# Reading a nanobody interface on a YopX family protein

Our target is a YopX family protein from Fusobacterium, possibly a single domain of it. The site is built from strands, neighbouring loops and a short helical stretch, where leucines, methionines and aromatic rings lie among charged side chains.

The target sequence: MKNPNLRFWDKTNKKMVKIEDLPAITLPEIFKNYKIMCSTGFKDKNNNEIFEGDILEIEIENTGRKRKLLCRIGKFKKKIIAIDKKRHTAEINGFYFLSDTFDTLLPTIKNKISDTEKMVVLGNMYETTELMVW

The starting binder, a nanobody of 118 residues: QGQLVESGGGLVQPGGSLRLSCADAGDSDIPYPMAWYRQAPGKERELVARITFFSNTEYADFVKGRFTISRDNAKSTLYLQMNSLKPEDTAMYYCARYDYAAGEYGYWGQGTRVTVSA

Predicted structure:
């Protein structure tokens, strides 16, 4: 079992803090006053660790076009075409990326290289709220 | 309750305008995709417009150019500006919020009625 690296947004003071900088308060008080974000365990192109709530940019190969993504962790359903060539609904619990085109993006791994290595962390939805608009 | 609540419907003459609003009591720091749907009597519910986290929009072919979807994340409110209204726009209009766990729009309001007639 892996202990996730965590990041905390202080809702009152509007700053990101680490676990070692949290005041000595109860768990209910932490949930009330902080937003807790888990690491994905993956890194972006610049070797920055990717967290829940991060806003990223990915370039679409061979087009020069870029897409903005929001990293989420949780449960979601996605329609897929399985090996039998039939449409199915898959329920997935993990990290995923929301795009500006109504799609969800799941990173793949090819030759032990994750798609997240093609992404660049631009900021996150709490510190860089200007990135939450197109 | 803490659900979606639509308002701004009413009776309007052809060529008129209405602005629909949808109050979302959900968590305002999570900009869920949202949409407007409509249902005319005897017809199936159909998409009118939808908006992403990053405020990109998509419109049904029948409303392109006449309607504008927008939202104010600070107020947790979704809007539909309806211009150049036609009698065929007469319907109950519903606000919807996408539920990623369900893989569909899973949260709906009660609707607001729009009637376009002379």
């Amino acid at each position: 079992m892996k202990n996730p690296n965590l990041r905390f947004w202080d809702k009152t003071n509007k700053k990101m803090v680490k676990i070692e900088d949290l005041p000595a308060i109860t768990l209910p008080e932490i949930f009330k006053n902080y937003k807790i974000m888990c690491s994905t365990g993956f890194k972006d192109k610049n070797n920055n660790e990717i967290f829940e709530g991060d806003i990223l940019e990915i370039e679409i190969e061979n087009t020069g076009r870029k897409r903005k993504l929001l990293c989420r962790i949780g449960k979601f359903k996605k329609k897929i075409i399985a090996i039998d060539k039939k449409r199915h609904t898959a329920e997935i619990n993990g990290f995923y990326f929301l795009s500006d085109t109504f799609d969800t993006l799941l990173p793949t791994i090819k030759n032990k290289i994750s798609d997240t290595e093609k992404m660049v962390v631009l900021g996150n939805m709490y510190e860089t709220t200007e990135l939450m608009v197109w | 309750q803490g659900q979606l609540v639509e308002s701004g419907g009413g009776l309007v003459q052809p060529g008129g305008s209405l602005r629909l609003s949808c109050a979302d009591a959900g968590d305002s720091d999570i900009p869920y995709p949202m949409a407007w749907y409509r249902q005319a009597p005897g017809k199936e519910r159909e998409l009118v417009a939808r908006i992403t986290f990053f405020s990109n929009t998509e419109y049904a072919d029948f409303v392109k150019g006449r309607f504008t979807i927008s939202r104010d994340n600070a107020k947790s409110t979704l809007y539909l500006q309806m211009n150049s209204l036609k009698p065929e726009d007469t319907a109950m209009y519903y606000c919807a919020r996408y539920d990623y766990a369900a893989g569909e729009y899973g949260y709906w309001g009660q609707g607001t009625r729009v009637t376009v007639s002379a």

Numbering runs sequentially along each chain, and the nanobody's binding loops are CDR1, CDR2 and CDR3. Every structure and outcome here is computed, and none has experimental confirmation. At each step we compare a variant with the best design so far, which we call the reference.

## 1. Phe54 to Glu

We begin in CDR2 with Phe54 to Glu, and predicted binding is far weaker. The phenylalanine lies against the target's Lys68, Leu69, Ser99, Asp100 and Met132, while its backbone hydrogen-bonds to that of target Trp134. The model cannot place the variant reliably, so we can only infer that a charge is unwelcome in this partly greasy pocket. The starting design remains the reference.

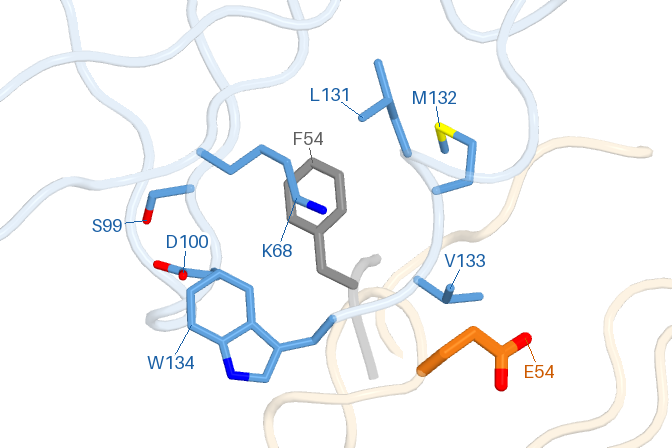
Phe54 to Glu, laid onto the earlier pose near target Lys68, Asp100 and Met132, with the old side chain gray, the new one orange and target residues blue. In every panel, a dashed line is a polar contact in that particular model; the discussion ignores those that don't recur across predictions.

## 2. Ala101 to Pro

In CDR3, Ala101 to Pro ranks about the same. Alanine rests on the target's Lys75, whereas proline only grazes Lys75, Phe76 and Lys77. Contacts appear elsewhere, including binder Phe53 with target Met132, but bring no net advantage, and alanine stays.

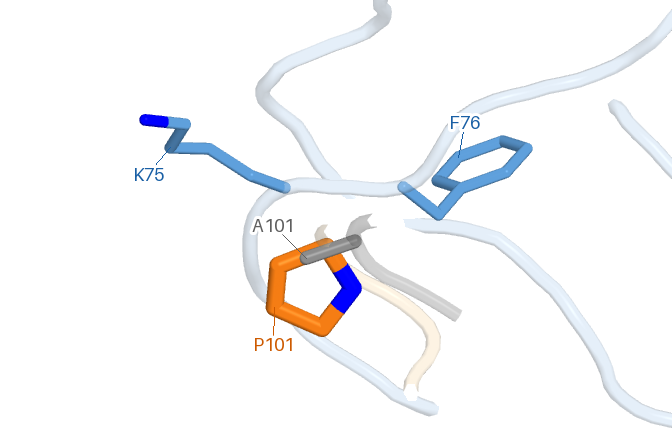
Ala101 to Pro beside target Lys75 and Phe76.

## 3. Phe53 to Val

Back in CDR2, Phe53 to Val is expected to enhance affinity. Both side chains sit on the target's Leu70 and Leu98, so look at the neighbours: binder Phe54 now reaches target Leu70, and binder Thr52 reaches target Thr101. The smaller side chain may let the loop settle while preserving its hydrophobic contact. This variant becomes the reference.

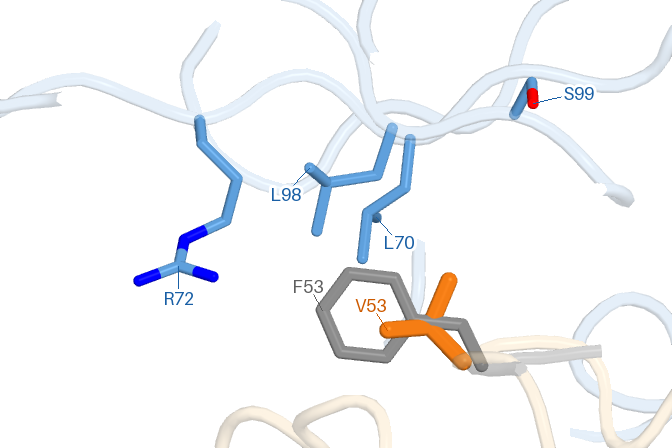
Phe53 to Val near target Leu70, Arg72 and Leu98.

## 4. Phe54 to Leu

With Phe54 to Leu, the design is far less likely to bind, by the model. In the reference, the ring's pocket includes the target's Ile55, Leu69, Leu70 and Met132. The leucine variant has no dependable pose to inspect. Since leucine is also hydrophobic, the pocket probably needs the ring's size and flat shape as well. We keep phenylalanine.

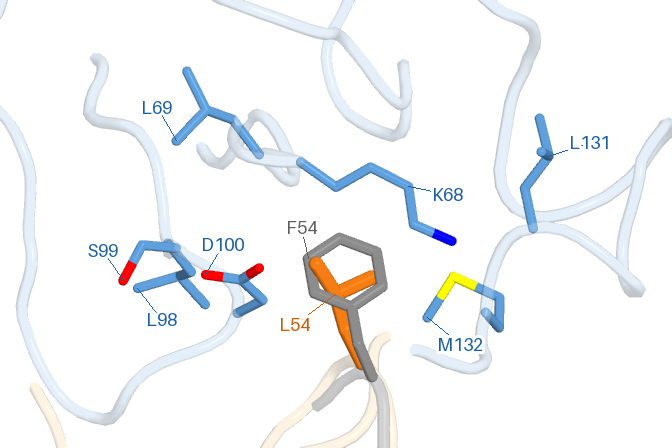
Phe54 to Leu among target Lys68, Leu69 and Met132.

## 5. Phe54 to Tyr

Phe54 to Tyr ranks worse than the reference. Tyrosine keeps the ring's contacts and adds hydrogen bonds to the backbone of target Leu69 and Leu70, but binder Val53 loses touch with that Leu70. Burying a hydroxyl means stripping away its water, and the new bonds may not repay both that cost and the disturbed packing. The reference stands.

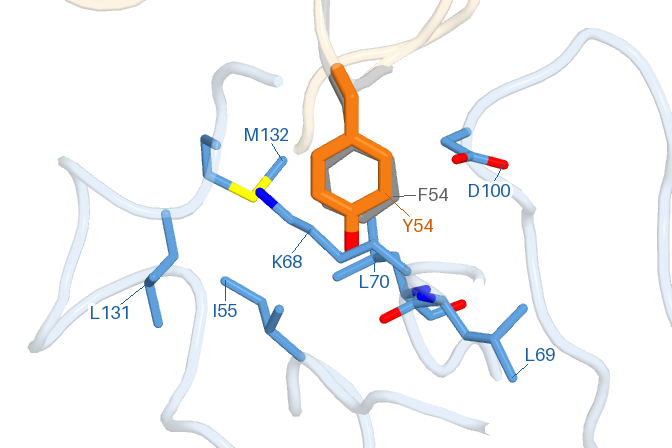
Phe54 to Tyr among target Ile55, Leu69 and Leu70.

## 6. Ile30 to Asn and Pro31 to Val

In CDR1, Ile30 to Asn together with Pro31 to Val is favored by the calculation. Isoleucine leans on the target's Arg72 and Met125, which asparagine only brushes. Valine keeps proline's contact with target Met132, adds Met125, and forms a backbone hydrogen bond to Arg72. Nearby, binder Asp29 gains a salt bridge to target Lys11 and a backbone hydrogen bond to target Tyr126.

Removing proline may free the loop to fit more closely, but we cannot separate the two substitutions. Both enter the reference.

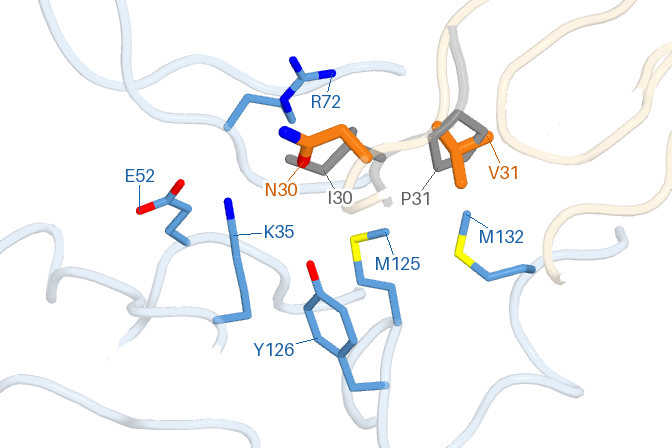
Ile30 to Asn and Pro31 to Val near target Arg72, Met125, Tyr126 and Met132.

## 7. Tyr32 to Ser and Thr52 to Asn

Pairing Tyr32 to Ser in CDR1 with Thr52 to Asn in CDR2 leaves predicted binding about level. Binder position 32 hardly reaches target Arg72 with either residue. Threonine packs against the target's Asp100, Thr101 and Phe102; asparagine keeps Phe102 and hydrogen-bonds to the backbone of the other two. CDR1 contacts also shuffle, so gains and losses may cancel. Neither substitution is carried forward.

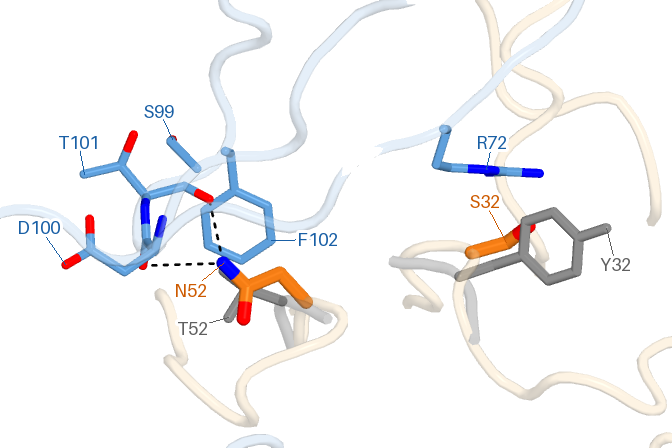
Tyr32 to Ser and Thr52 to Asn with target Arg72, Asp100, Thr101 and Phe102.

## 8. Asn56 to Ser

Predicted binding is stronger with Asn56 to Ser, in CDR2. Asparagine touches the target's Asp100 and Trp134. Serine stays against Asp100 and hydrogen-bonds to its backbone, while binder Phe54 picks up packing against target Trp134. A shorter polar side chain plausibly secures the loop and leaves room for the aromatic residues to meet. Serine joins the reference.

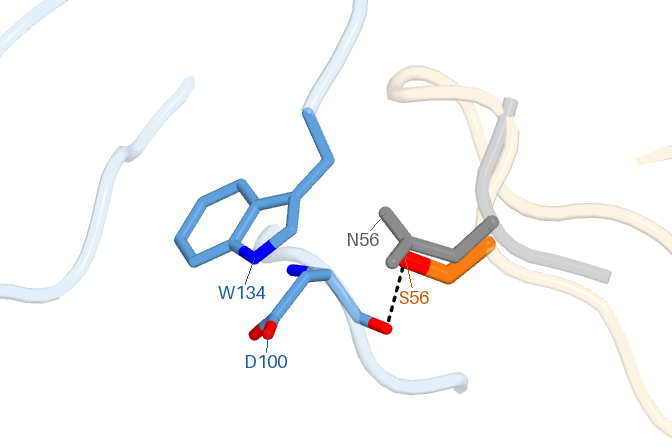
Asn56 to Ser beside target Asp100 and Trp134.

## 9. Val53 to Ala

Val53 to Ala is expected to reduce affinity sharply. Valine covers the target's Leu70 and Leu98, but alanine loses Leu70 and only skims Leu98 and Met132. Binder Asp29 also changes partners, leaving target Lys11 for Lys35 and Arg72. A methyl group seems too small for this hydrophobic patch, and valine stays.

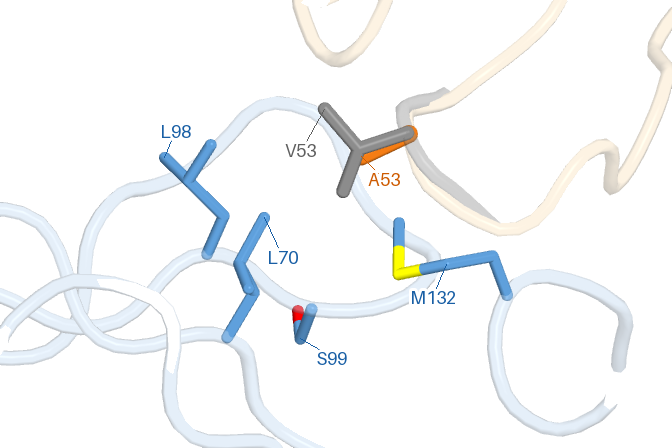
Val53 to Ala near target Leu70, Leu98 and Met132.

## 10. Arg50 to Tyr and Ala101 to Glu

Combining Arg50 to Tyr in CDR2 with Ala101 to Glu in CDR3 ranks far worse. Tyrosine, like arginine, meets the target's Phe102, but binder Thr52 loses its hold on target Thr101 and Phe102. Glutamate still touches target Lys75, without the backbone hydrogen bond that alanine makes in the reference. This step alone cannot tell us which substitution is responsible, and neither is kept.

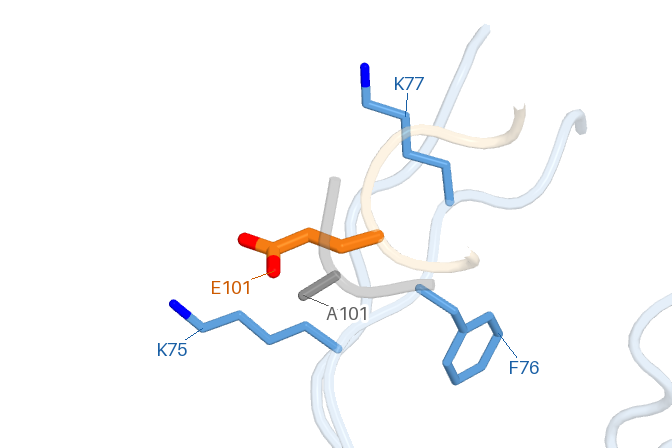
Ala101 to Glu near target Lys75, Phe76 and Lys77.

## 11. Ala101 to Glu

On its own, Ala101 to Glu ranks about the same as the reference, which we retain. Again, contact with target Lys75 survives and the backbone hydrogen bond goes. That points to Arg50 to Tyr, alone or in combination with glutamate, as the cause of the previous drop. Perhaps a rigid ring there crowds binder Thr52 away from target Phe102.

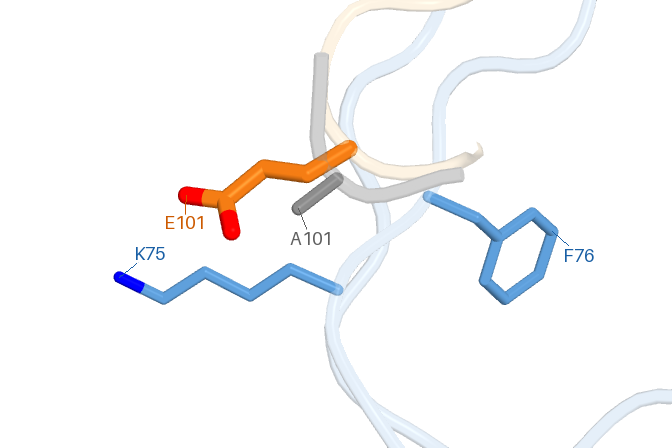
Ala101 to Glu beside target Lys75 and Phe76.

## 12. Thr52 to Gly

Thr52 to Gly is disfavored by the calculation. Threonine lies along the target's Asp100, Thr101 and Phe102, whereas glycine scarcely reaches Asp100. Binder Val53 and Phe54 gain backbone hydrogen bonds to that aspartate, but these apparently cannot offset the missing side chain and a potentially looser loop. We keep threonine.

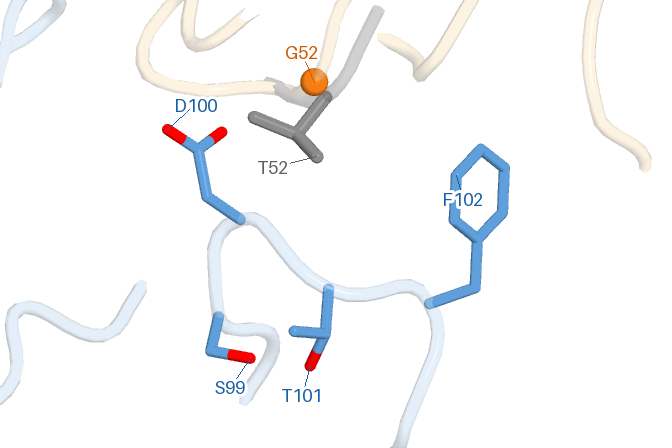
Thr52 to Gly alongside target Asp100, Thr101 and Phe102.

## 13. Val53 to Trp

Val53 to Trp makes the design much less likely to bind, by the model. Notice that tryptophan touches more of the target: it keeps Leu70 and Leu98, adds Leu69 and Met132, and hydrogen-bonds to the backbone of Ser99. These local contacts do not explain the loss. Its bulk may shift the binder, whose Asp29 swaps target Lys11 for Lys35. Valine remains, having outranked both smaller and larger residues.

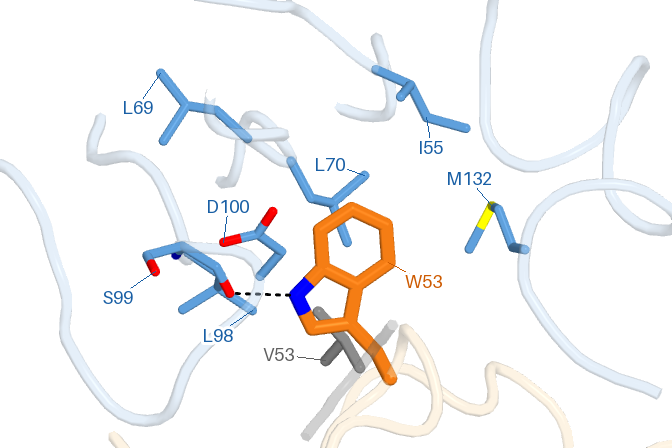
Val53 to Trp among target Leu69, Leu70, Leu98 and Met132.

## 14. Ala101 to Asp

Expected affinity is essentially unchanged by Ala101 to Asp. Aspartate stays against the target's Lys75, exchanging alanine's backbone hydrogen bond for a salt bridge. Surface salt bridges often add little because water competes for both charges, and that may apply here. The reference keeps alanine.

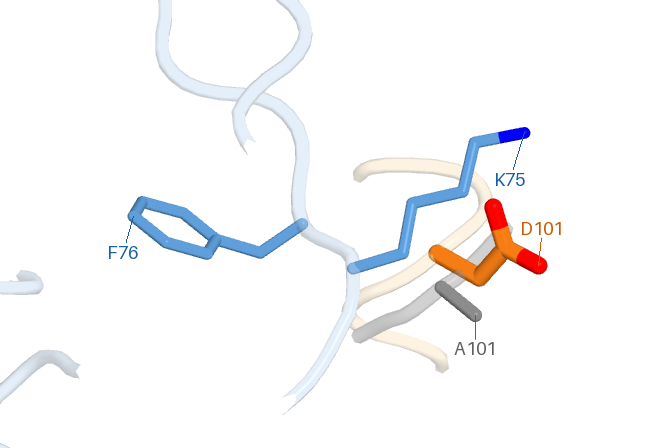
Ala101 to Asp beside target Lys75 and Phe76.

## 15. Val31 to Ile

In CDR1, Val31 to Ile ranks about level with the reference. Both branched side chains rest on the target's Met125 and Met132, and isoleucine also shows a backbone hydrogen bond to target Arg72. The methionines seem to accommodate the extra carbon without rewarding it, so valine stays.

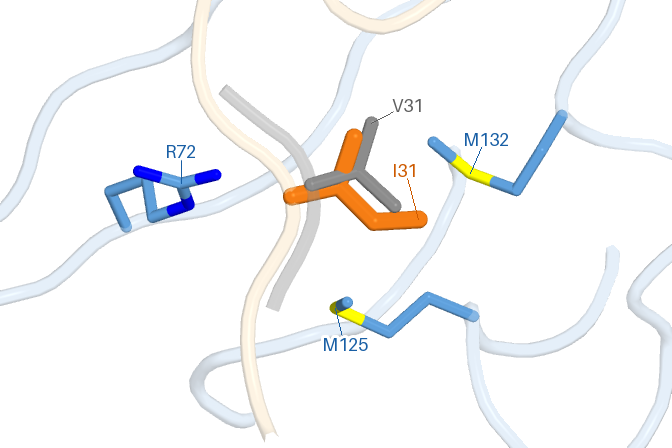
Val31 to Ile near target Arg72, Met125 and Met132.

## What this target wants from a binder

The best design is the reference from step 8, carrying Ile30 to Asn, Pro31 to Val, Phe53 to Val and Asn56 to Ser. It ranks far better than the start, and its interface is predicted with confidence.

Its sequence: QGQLVESGGGLVQPGGSLRLSCADAGDSDNVYPMAWYRQAPGKERELVARITVFSSTEYADFVKGRFTISRDNAKSTLYLQMNSLKPEDTAMYYCARYDYAAGEYGYWGQGTRVTVSA

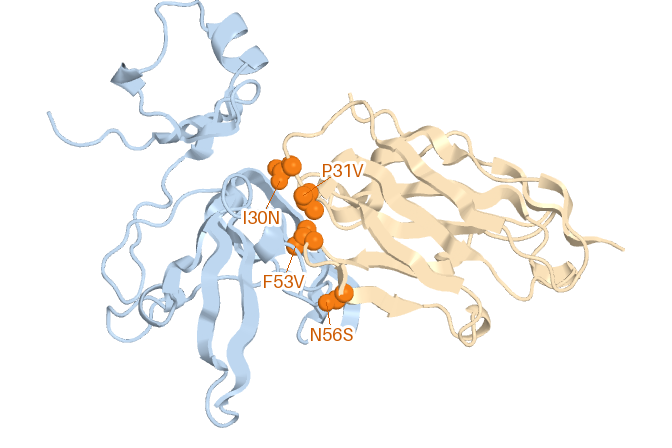
The whole final complex, with the target pale blue, the binder pale orange and side chains that differ from the start as orange spheres.

The predictions favor an interface centred on CDR2. At binder position 54 they prefer phenylalanine, seated among the target's Ile55, Leu69, Leu70, Met132 and Trp134. Position 53 calls for a medium-sized hydrophobic residue, valine, over target Leu70 and Leu98. Around these, they favor the binder's small polar Ser56 at the backbone of target Asp100, and its Thr52 and probably Arg50 against target Phe102.

In CDR1, valine or isoleucine at position 31 suits the target's methionines, although the predicted gain comes only from a pairing with binder Asn30. In CDR3, Tyr100 contacts the target's Phe76, Tyr96 and Leu98, but no step tests it. Binder position 101 accepts alanine, proline or an acidic residue about equally.

The predictions argue against replacing the binder's Phe54, even with tyrosine, against alanine or a large aromatic at 53, against glycine at 52, and probably against tyrosine at 50. On this surface, they favor a side chain that fits over one that simply adds contacts.